Scientist: The site on this VRR-NUC domain-containing protein mixes helix, strand and loop, with hydrophobic side chains lying among charges of both signs. How does a nanobody cover the greasy parts while satisfying the polar ones?

The target sequence is: MKNARVLREEYLRELDFSISEKNFTTRVKGIFRAAGWLTYHTWNSKHSDAGFPDLICVKDERIVAIELKVGRNRPTGHQRRWLEALARAGIETYVMWPRYEPEITKIAAGESSAREGKLEKR

The starting nanobody is: DVQLVESGGGLVQAGGSLGLSCAASGTEAKGRVVGWYRQAPGKQREMVATSGVNGRANYADSAKGRFTISRDNAKNTVYLQMNSLKPEDTAVYYCNYRAAYSLDPEDGYWGQGTQVTVSS

Folding the sequences together gives this model.
């Protein structure tokens, strides 16, 4: 019988493969909008610079830039370069897979927690 | 060659205070989430406090109102002021620097730790 750590990793991997990147983007955008954020979904267009994050979310004094991934996909070098530059400019950044949806929900809901310095339960 | 060196640990009576610091070389605090974690004997390492790139701080419930994280990006140093210490705060305290976009502290760099012992 597989140990608990192996079973948990198999479950998390299944979550990451359970949804397309397009549908995951729609879901994450919905989570932020339901929590009162303005959201902008960037498209990877041949007319845009490479690697800009998939979502920009804005509420009050908070800006969050998010790169969304599914399956085993990881950020490209261009995507990492953008995320790092935005972070150095003081913008909150994330790379997210479906396994992190609980954390996404906390981040979107945590305006008060973030001002109080928490991403924990309320 | 990334090195994080914690200091300021020691033995203190319950109700007392300690200030921890973490000096980094080979990496920068600017553009990163920096934080303090602790591990008590027989327990898993747990978050105590983090400081984000946007100036936001997060605290574990056990630290709220007693501990304060701060950072000095120019000195590449992160601090943890601990007040009203309790025996339950006894642990090895570690600092962590990680990419701002990562939610997993294991993606980052760790120091060797500094022991804090709170006696009653």
């Amino acid at each position: 019988m597989k140990n608990a750590r192996v079973l948990r990793e198999e479950y998390l991997r299944e979550l990451d493969f359970s949804i397309s990147e397009k549908n995951f983007t729609t879901r994450v955008k919905g989570i932020f909008r339901a929590a009162g954020w303005l959201t902008y979904h960037t498209w990877n267009s041949k007319h845009s610079d490479a690697g800009f994050p998939d979502l920009i979310c804005v509420k009050d004094e908070r800006i969050v830039a998010i790169e969304l991934k599914v399956g085993r996909n990881r950020p490209t070098g261009h995507q990492r370069r953008w995320l790092e530059a935005l972070a150095r400019a003081g913008i909150e950044t994330y790379v997210m897979w479906p396994r992190y949806e609980p954390e996404i929900t906390k981040i979107a809901a945590g305006e008060s927690s973030a001002r109080e310095g928490k991403l924990e339960k309320r | 060659d990334v090195q994080l060196v914690e200091s300021g640990g020691g033995l203190v009576q319950a109700g007392g205070s300690l200030g921890l610091s973490c000096a980094a070389s080979g990496t920068e605090a600017k553009g990163r989430v920096v934080g303090w974690y602790r591990q008590a004997p027989g327990k898993q390492r747990e978050m105590v406090a983090t400081s984000g790139v946007n100036g936001r701080a997060n605290y574990a419930d056990s630290a709220k109102g007693r501990f304060t994280i701060s950072r000095d990006n120019a000195k590449n140093t992160v601090y943890l002021q601990m007040n009203s210490l309790k025996p339950e705060d006894t642990a090895v305290y570690y600092c962590n620097y990680r990419a701002a976009y990562s939610l997993d502290p294991e993606d980052g760099y760790w120091g060797q730790g500094t022991q804090v012992t709170v006696s009653s």

Colleague: We judge binding here from predicted structures of the complex and how their interfaces rate, so structures and outcomes alike are computed, not measured. Numbering is sequential along each chain, with no antibody scheme.

At the start, the binder's CDR1 offers E28 for a salt bridge with target R88. In CDR2, V53 rests on target A87 and G90, N54 hydrogen-bonds to target E92, and R56 lies against target R62. In CDR3, Y101 pairs its backbone with target V95, and L103 touches target Y94, M96, Y100 and E103. Each trial mutates the binder and is compared with the baseline, the best design so far.

Scientist: What comes of G52Q and N58D together, both in CDR2?

Colleague: The calculation favors the pair, which becomes the baseline. G52 has no steady contact, whereas glutamine reaches across to lie on target E92 and hydrogen-bond to target Y94. Position 58 only grazes the target loop, at S113 and A114 before and E111 after. Binder V53 and N54 also gain packing. The glutamine looks like the larger contribution, but the mutations arrive together, so neither can take the credit.

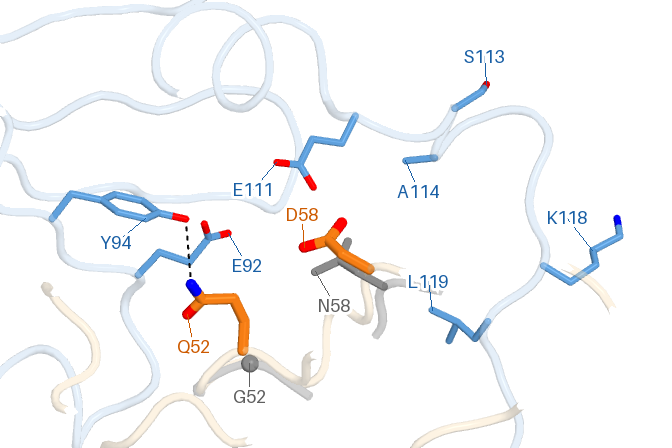
G52Q and N58D near target E92, Y94, E111, S113 and A114, with old side chains gray, new ones orange and target residues blue. Here and below, any dashes link polar atoms that lie close in one sampled model; only those that persist from model to model count as bonds in the text.

Scientist: And E28Y, in CDR1?

Colleague: That is disfavored. The glutamate's salt bridge with target R88 disappears, and tyrosine finds no lasting contact in its place. A ring can stack on arginine in principle, but here the negative charge seems to be what is useful.

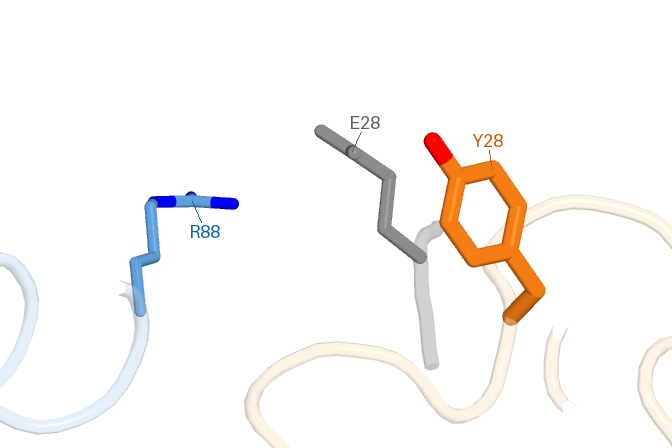
E28Y beside target R88.

Scientist: How do L103Y and D104L fare in CDR3?

Colleague: They are strongly disfavored. In the baseline, L103 sits on target Y94 and Y100, and D104 just brushes Y100. The mutant cannot be placed on the target with confidence, so there are no new contacts to interpret. The added hydroxyl, the lost charge or their combination could be responsible.

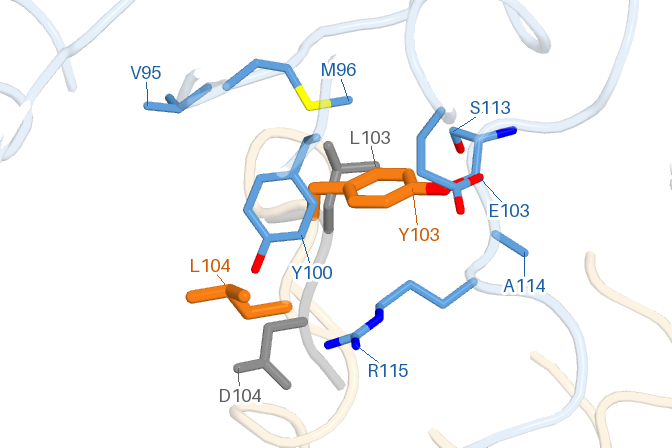
L103Y and D104L near target M96, Y100, E103 and R115.

Scientist: What about E28D?

Colleague: The calculation is essentially indifferent, so E28 stays. Aspartate keeps the salt bridge with target R88 despite being shorter. Binder K30 gains a backbone hydrogen bond to R88, while binder V53 loses touch with target I91. Taken with the tyrosine result, this suggests that charge matters more than length at 28.

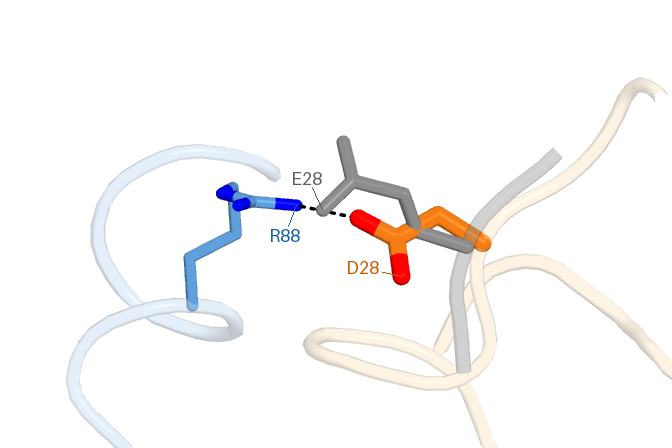
E28D beside target R88.

Scientist: Also in CDR1, what does K30P do?

Colleague: It comes out disfavored. The lysine brings a positive charge close to target R88, but also packs against it, and proline hardly reaches that arginine. Binder Q52 loses its hydrogen bond to target Y94, and V53 leaves target G90 and I91, despite some new packing elsewhere. Removing a repulsion apparently does not pay for the lost contact, and proline may also constrain the loop.

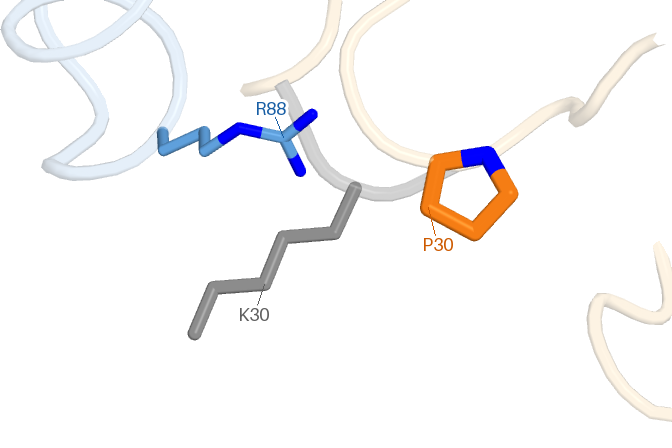
K30P beside target R88.

Scientist: How is Y101L, in CDR3, received?

Colleague: The calculation disfavors it heavily. The tyrosine spans target R80 and L83 on the helix and T93, Y94 and V95 on the strand, with backbone hydrogen bonds to T93 and V95. Leucine touches only L83, E84 and V95, the hydrogen bonds go, and the pose shifts. I infer that the broad ring holds the backbone in register, which hydrophobicity alone cannot do.

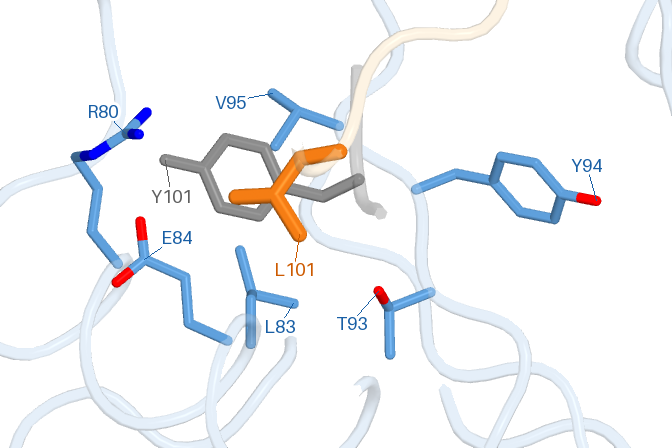
Y101L among target R80, L83, E84, T93, Y94 and V95.

Scientist: Suppose Q52L in CDR2 is combined with Y101R in CDR3.

Colleague: That combination is disfavored by a wide margin, and no reliable pose emerges. Leucine cannot make the glutamine's hydrogen bond to target Y94, and arginine puts a flexible cation where the ring lay, close to target R80. Either could hurt, and this trial cannot separate them.

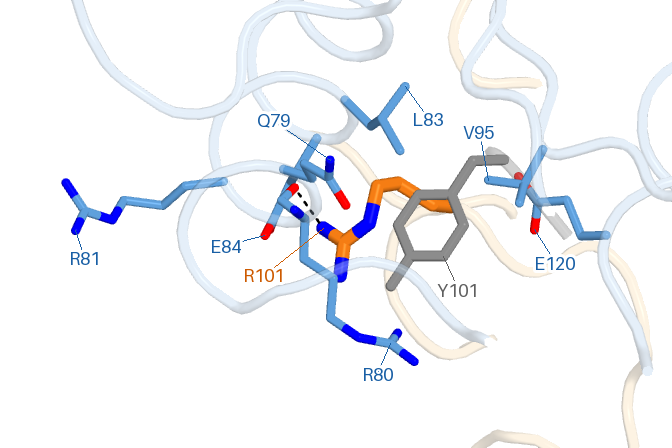
Y101R near target R80, L83, E84 and V95.

Scientist: What happens with G31T in CDR1 plus N54H in CDR2?

Colleague: The calculation disfavors them. Position 31 makes only glancing contact with target R88 either way. Histidine at 54 still lies against target E92 but lacks the asparagine's hydrogen bond. The pose shifts, breaking binder E28's salt bridge and Q52's contacts with target E92 and Y94, though Q52 finds target S113. Extra bulk at either position might cause that movement.

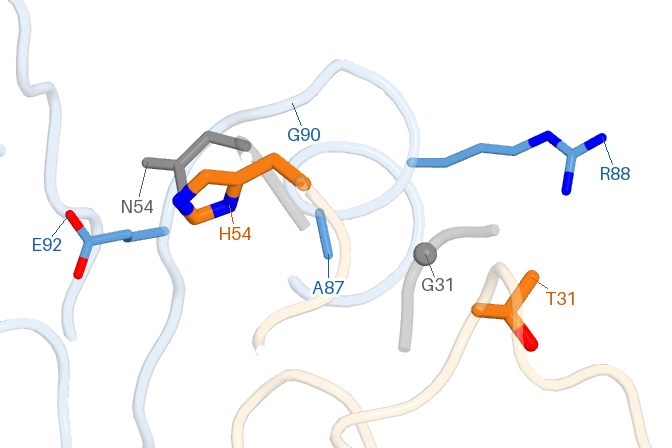
G31T and N54H near target A87, R88, G90 and E92.

Scientist: And V53H on its own, in CDR2?

Colleague: It is strongly disfavored. Valine nestles against target A87, G90 and I91. Histidine keeps A87 and G90, reaches E92 and even hydrogen-bonds to the backbone of I91. But its binder neighbor Q52 loses both target E92 and Y94. The larger ring probably unsettles CDR2, so a new hydrogen bond can be a poor trade.

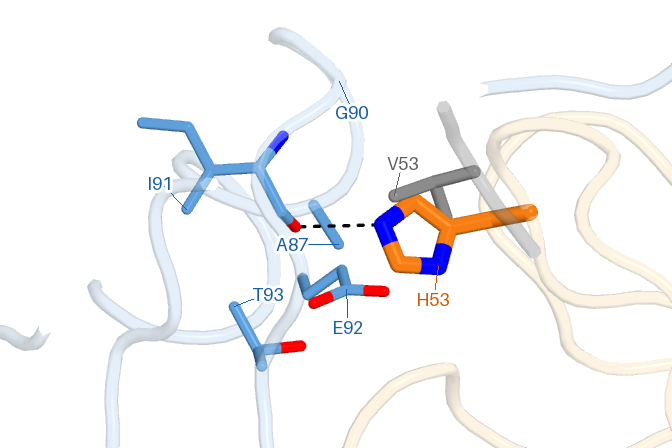
V53H against target A87, G90, I91 and E92.

Scientist: R56K keeps the charge in CDR2. How does it do?

Colleague: The lysine is disfavored. In this baseline, the arginine lies against the like-charged target R62 while forming a salt bridge with target E92. Lysine still touches R62 but turns toward the target loop, contacting E111 and S112 and hydrogen-bonding to the G110 backbone. The salt bridge goes, as does binder N54's packing on E92. The flat guanidinium may suit the space between R62 and E92 better.

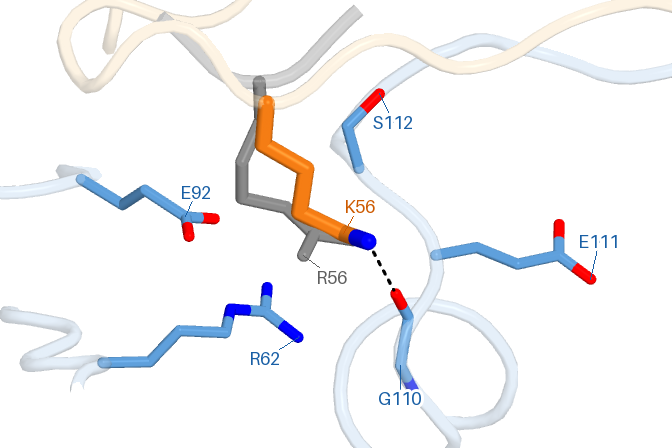
R56K among target R62, E92, G110, E111 and S112.

Scientist: What is the verdict on Y101H?

Colleague: Disfavored, though less severely than leucine. Histidine preserves the packing on target L83 and T93 through V95, and the backbone pairing with V95. It gives up the tyrosine's contact with R80 and the hydrogen bond to T93. A flat ring seems to maintain the arrangement, with the longer tyrosine filling the site more completely.

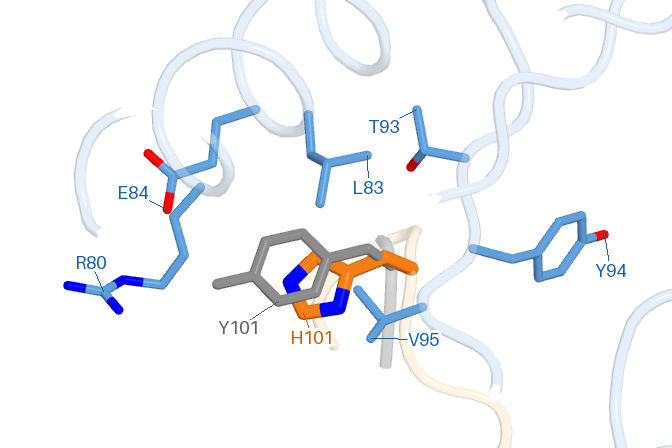
Y101H among target R80, L83, T93, Y94 and V95.

Scientist: What does the calculation make of N54A?

Colleague: It disfavors the mutation. Asparagine both packs against target E92 and hydrogen-bonds to it, whereas alanine merely skims target G90. Binder Q52's bond to target Y94 vanishes too. Alanine and histidine both lack the bond to E92, which suggests that this small amide helps position CDR2.

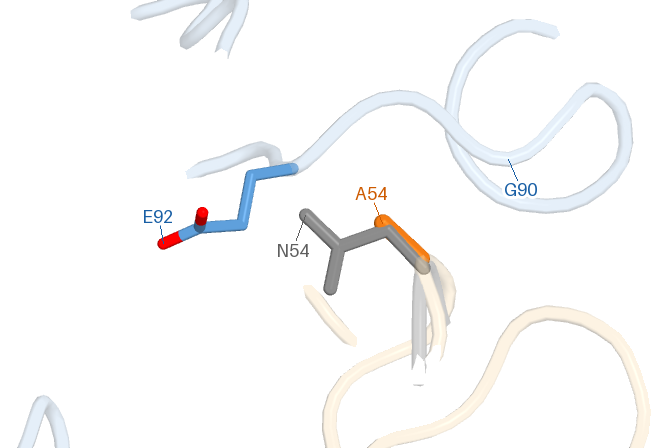
N54A near target G90 and E92.

Scientist: How about L103F, in CDR3?

Colleague: This one is favored and carries forward into the baseline. Leucine here contacts target Y94 and Y100; phenylalanine keeps those and extends to target M96, E103 and I107. Binder Q52 also gains a hydrogen bond to target S113. The ring appears to fill a largely hydrophobic pocket, so aromatic bulk alone is unlikely to explain the earlier result with L103Y and D104L.

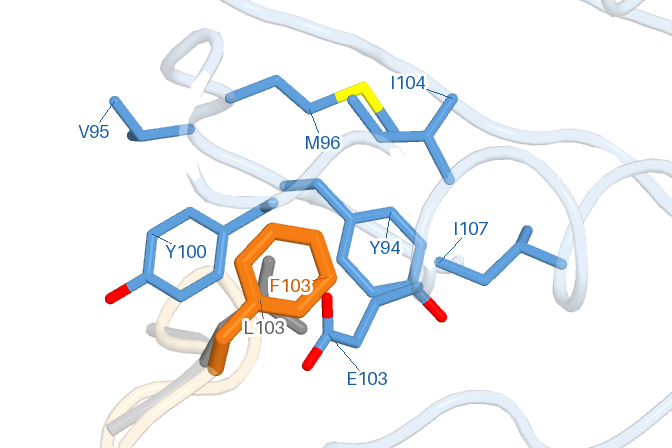
L103F among target Y94, M96, Y100, E103 and I107.

Scientist: And next door, D104E?

Colleague: The calculation favors it, so E104 joins the baseline. With F103 in place, the aspartate forms a salt bridge with target R115. Glutamate exchanges that for a hydrogen bond and packing with target Y100, while binder V53 slips off target A87. The extra methylene plausibly gives it the reach to engage the tyrosine, at the edge of the pocket holding binder F103.

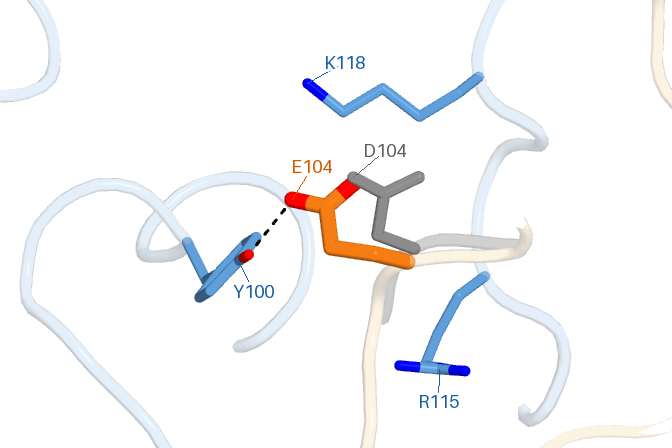
D104E near target Y100, R115 and K118.

Scientist: Back in CDR2, what does D58S do?

Colleague: It is neither favored nor disfavored to any real degree, and D58 remains. Aspartate now rests on target S112 and A114. Serine keeps only S112, while binder M47 picks up target E116. A negative charge seems dispensable at 58.

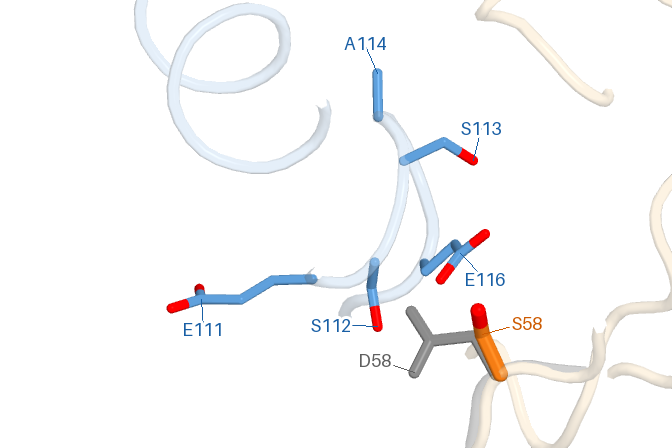
D58S beside target S112, S113, A114 and E116.

Scientist: What if D58G and E104R are made together?

Colleague: The pair is sharply disfavored. Glycine scarcely meets target S112. Arginine loses the glutamate's hydrogen bond to target Y100 and only brushes Y100 and R115, and binder Y101 loses target R80. Since 58 tolerates serine, I suspect the charge reversal near the target's basic tail, but glycine could also loosen the backbone, and neither is tested alone.

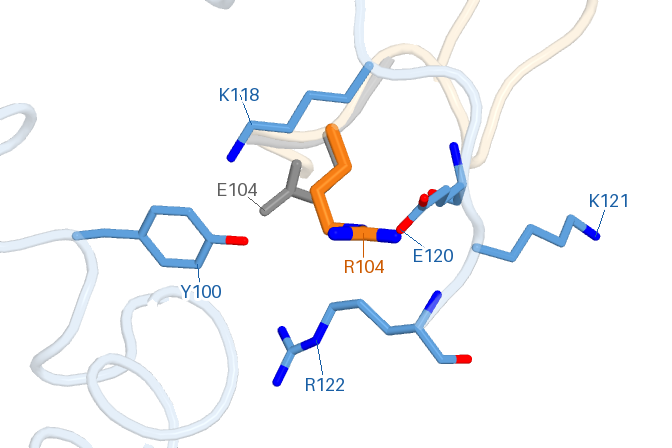
E104R near target Y100, K118, E120, K121 and R122.

Scientist: And R98D, in CDR3?

Colleague: The calculation strongly disfavors it. The arginine has no persistent target contact, while aspartate forms salt bridges with target R115 and K118, and binder V33 and A99 also engage R115. However, binder E104 loses target Y100 entirely, and N54 stops packing on target E92. Drawing in the tail may disrupt more useful contacts, or R98 may support the shape of CDR3; the contacts do not settle which.

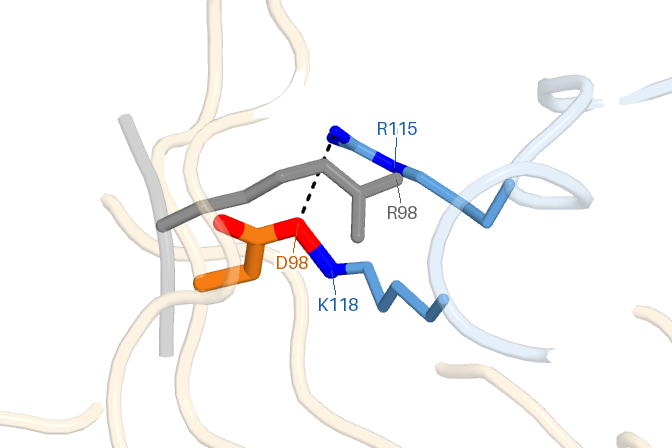
R98D near target R115 and K118.

Scientist: Which design comes out best overall?

Colleague: The one carrying G52Q, N58D, L103F and D104E. The calculation favors it greatly over the start and models its interface with confidence.

Its sequence is: DVQLVESGGGLVQAGGSLGLSCAASGTEAKGRVVGWYRQAPGKQREMVATSQVNGRADYADSAKGRFTISRDNAKNTVYLQMNSLKPEDTAVYYCNYRAAYSFEPEDGYWGQGTQVTVSS

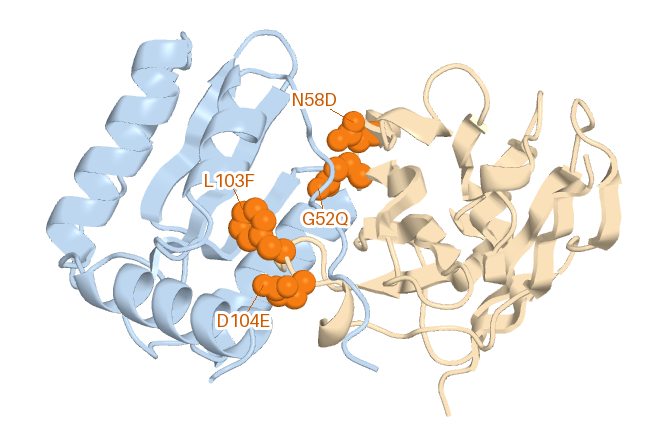
The whole final complex, with the target pale blue, the binder pale orange and side chains that differ from the start as orange spheres.

Scientist: So what does this target want from a binder?

Colleague: The predictions favor aromatic anchors in CDR3: tyrosine at 101, spanning the target's helix and strand while pairing with the V95 backbone, and phenylalanine at 103, against target Y94, M96, Y100 and I107. Glutamate at 104 adds a hydrogen bond to target Y100.

In CDR2, they favor amides at 52 and 54, bonding to target Y94 and E92, although Q52 is never tested alone. They prefer compact valine at 53 and arginine at 56, and accept aspartate or serine at 58. In CDR1, target R88 is best met by an acid at 28, with lysine retained at 30.

The changes to avoid are a smaller or nonaromatic residue at 101, a bulky ring at 53, proline at 30, an acid at 98 and probably a positive charge at 104. In these predictions, a new salt bridge or hydrogen bond is seldom worthwhile if it disturbs the contacts with target E92, Y94 and Y100.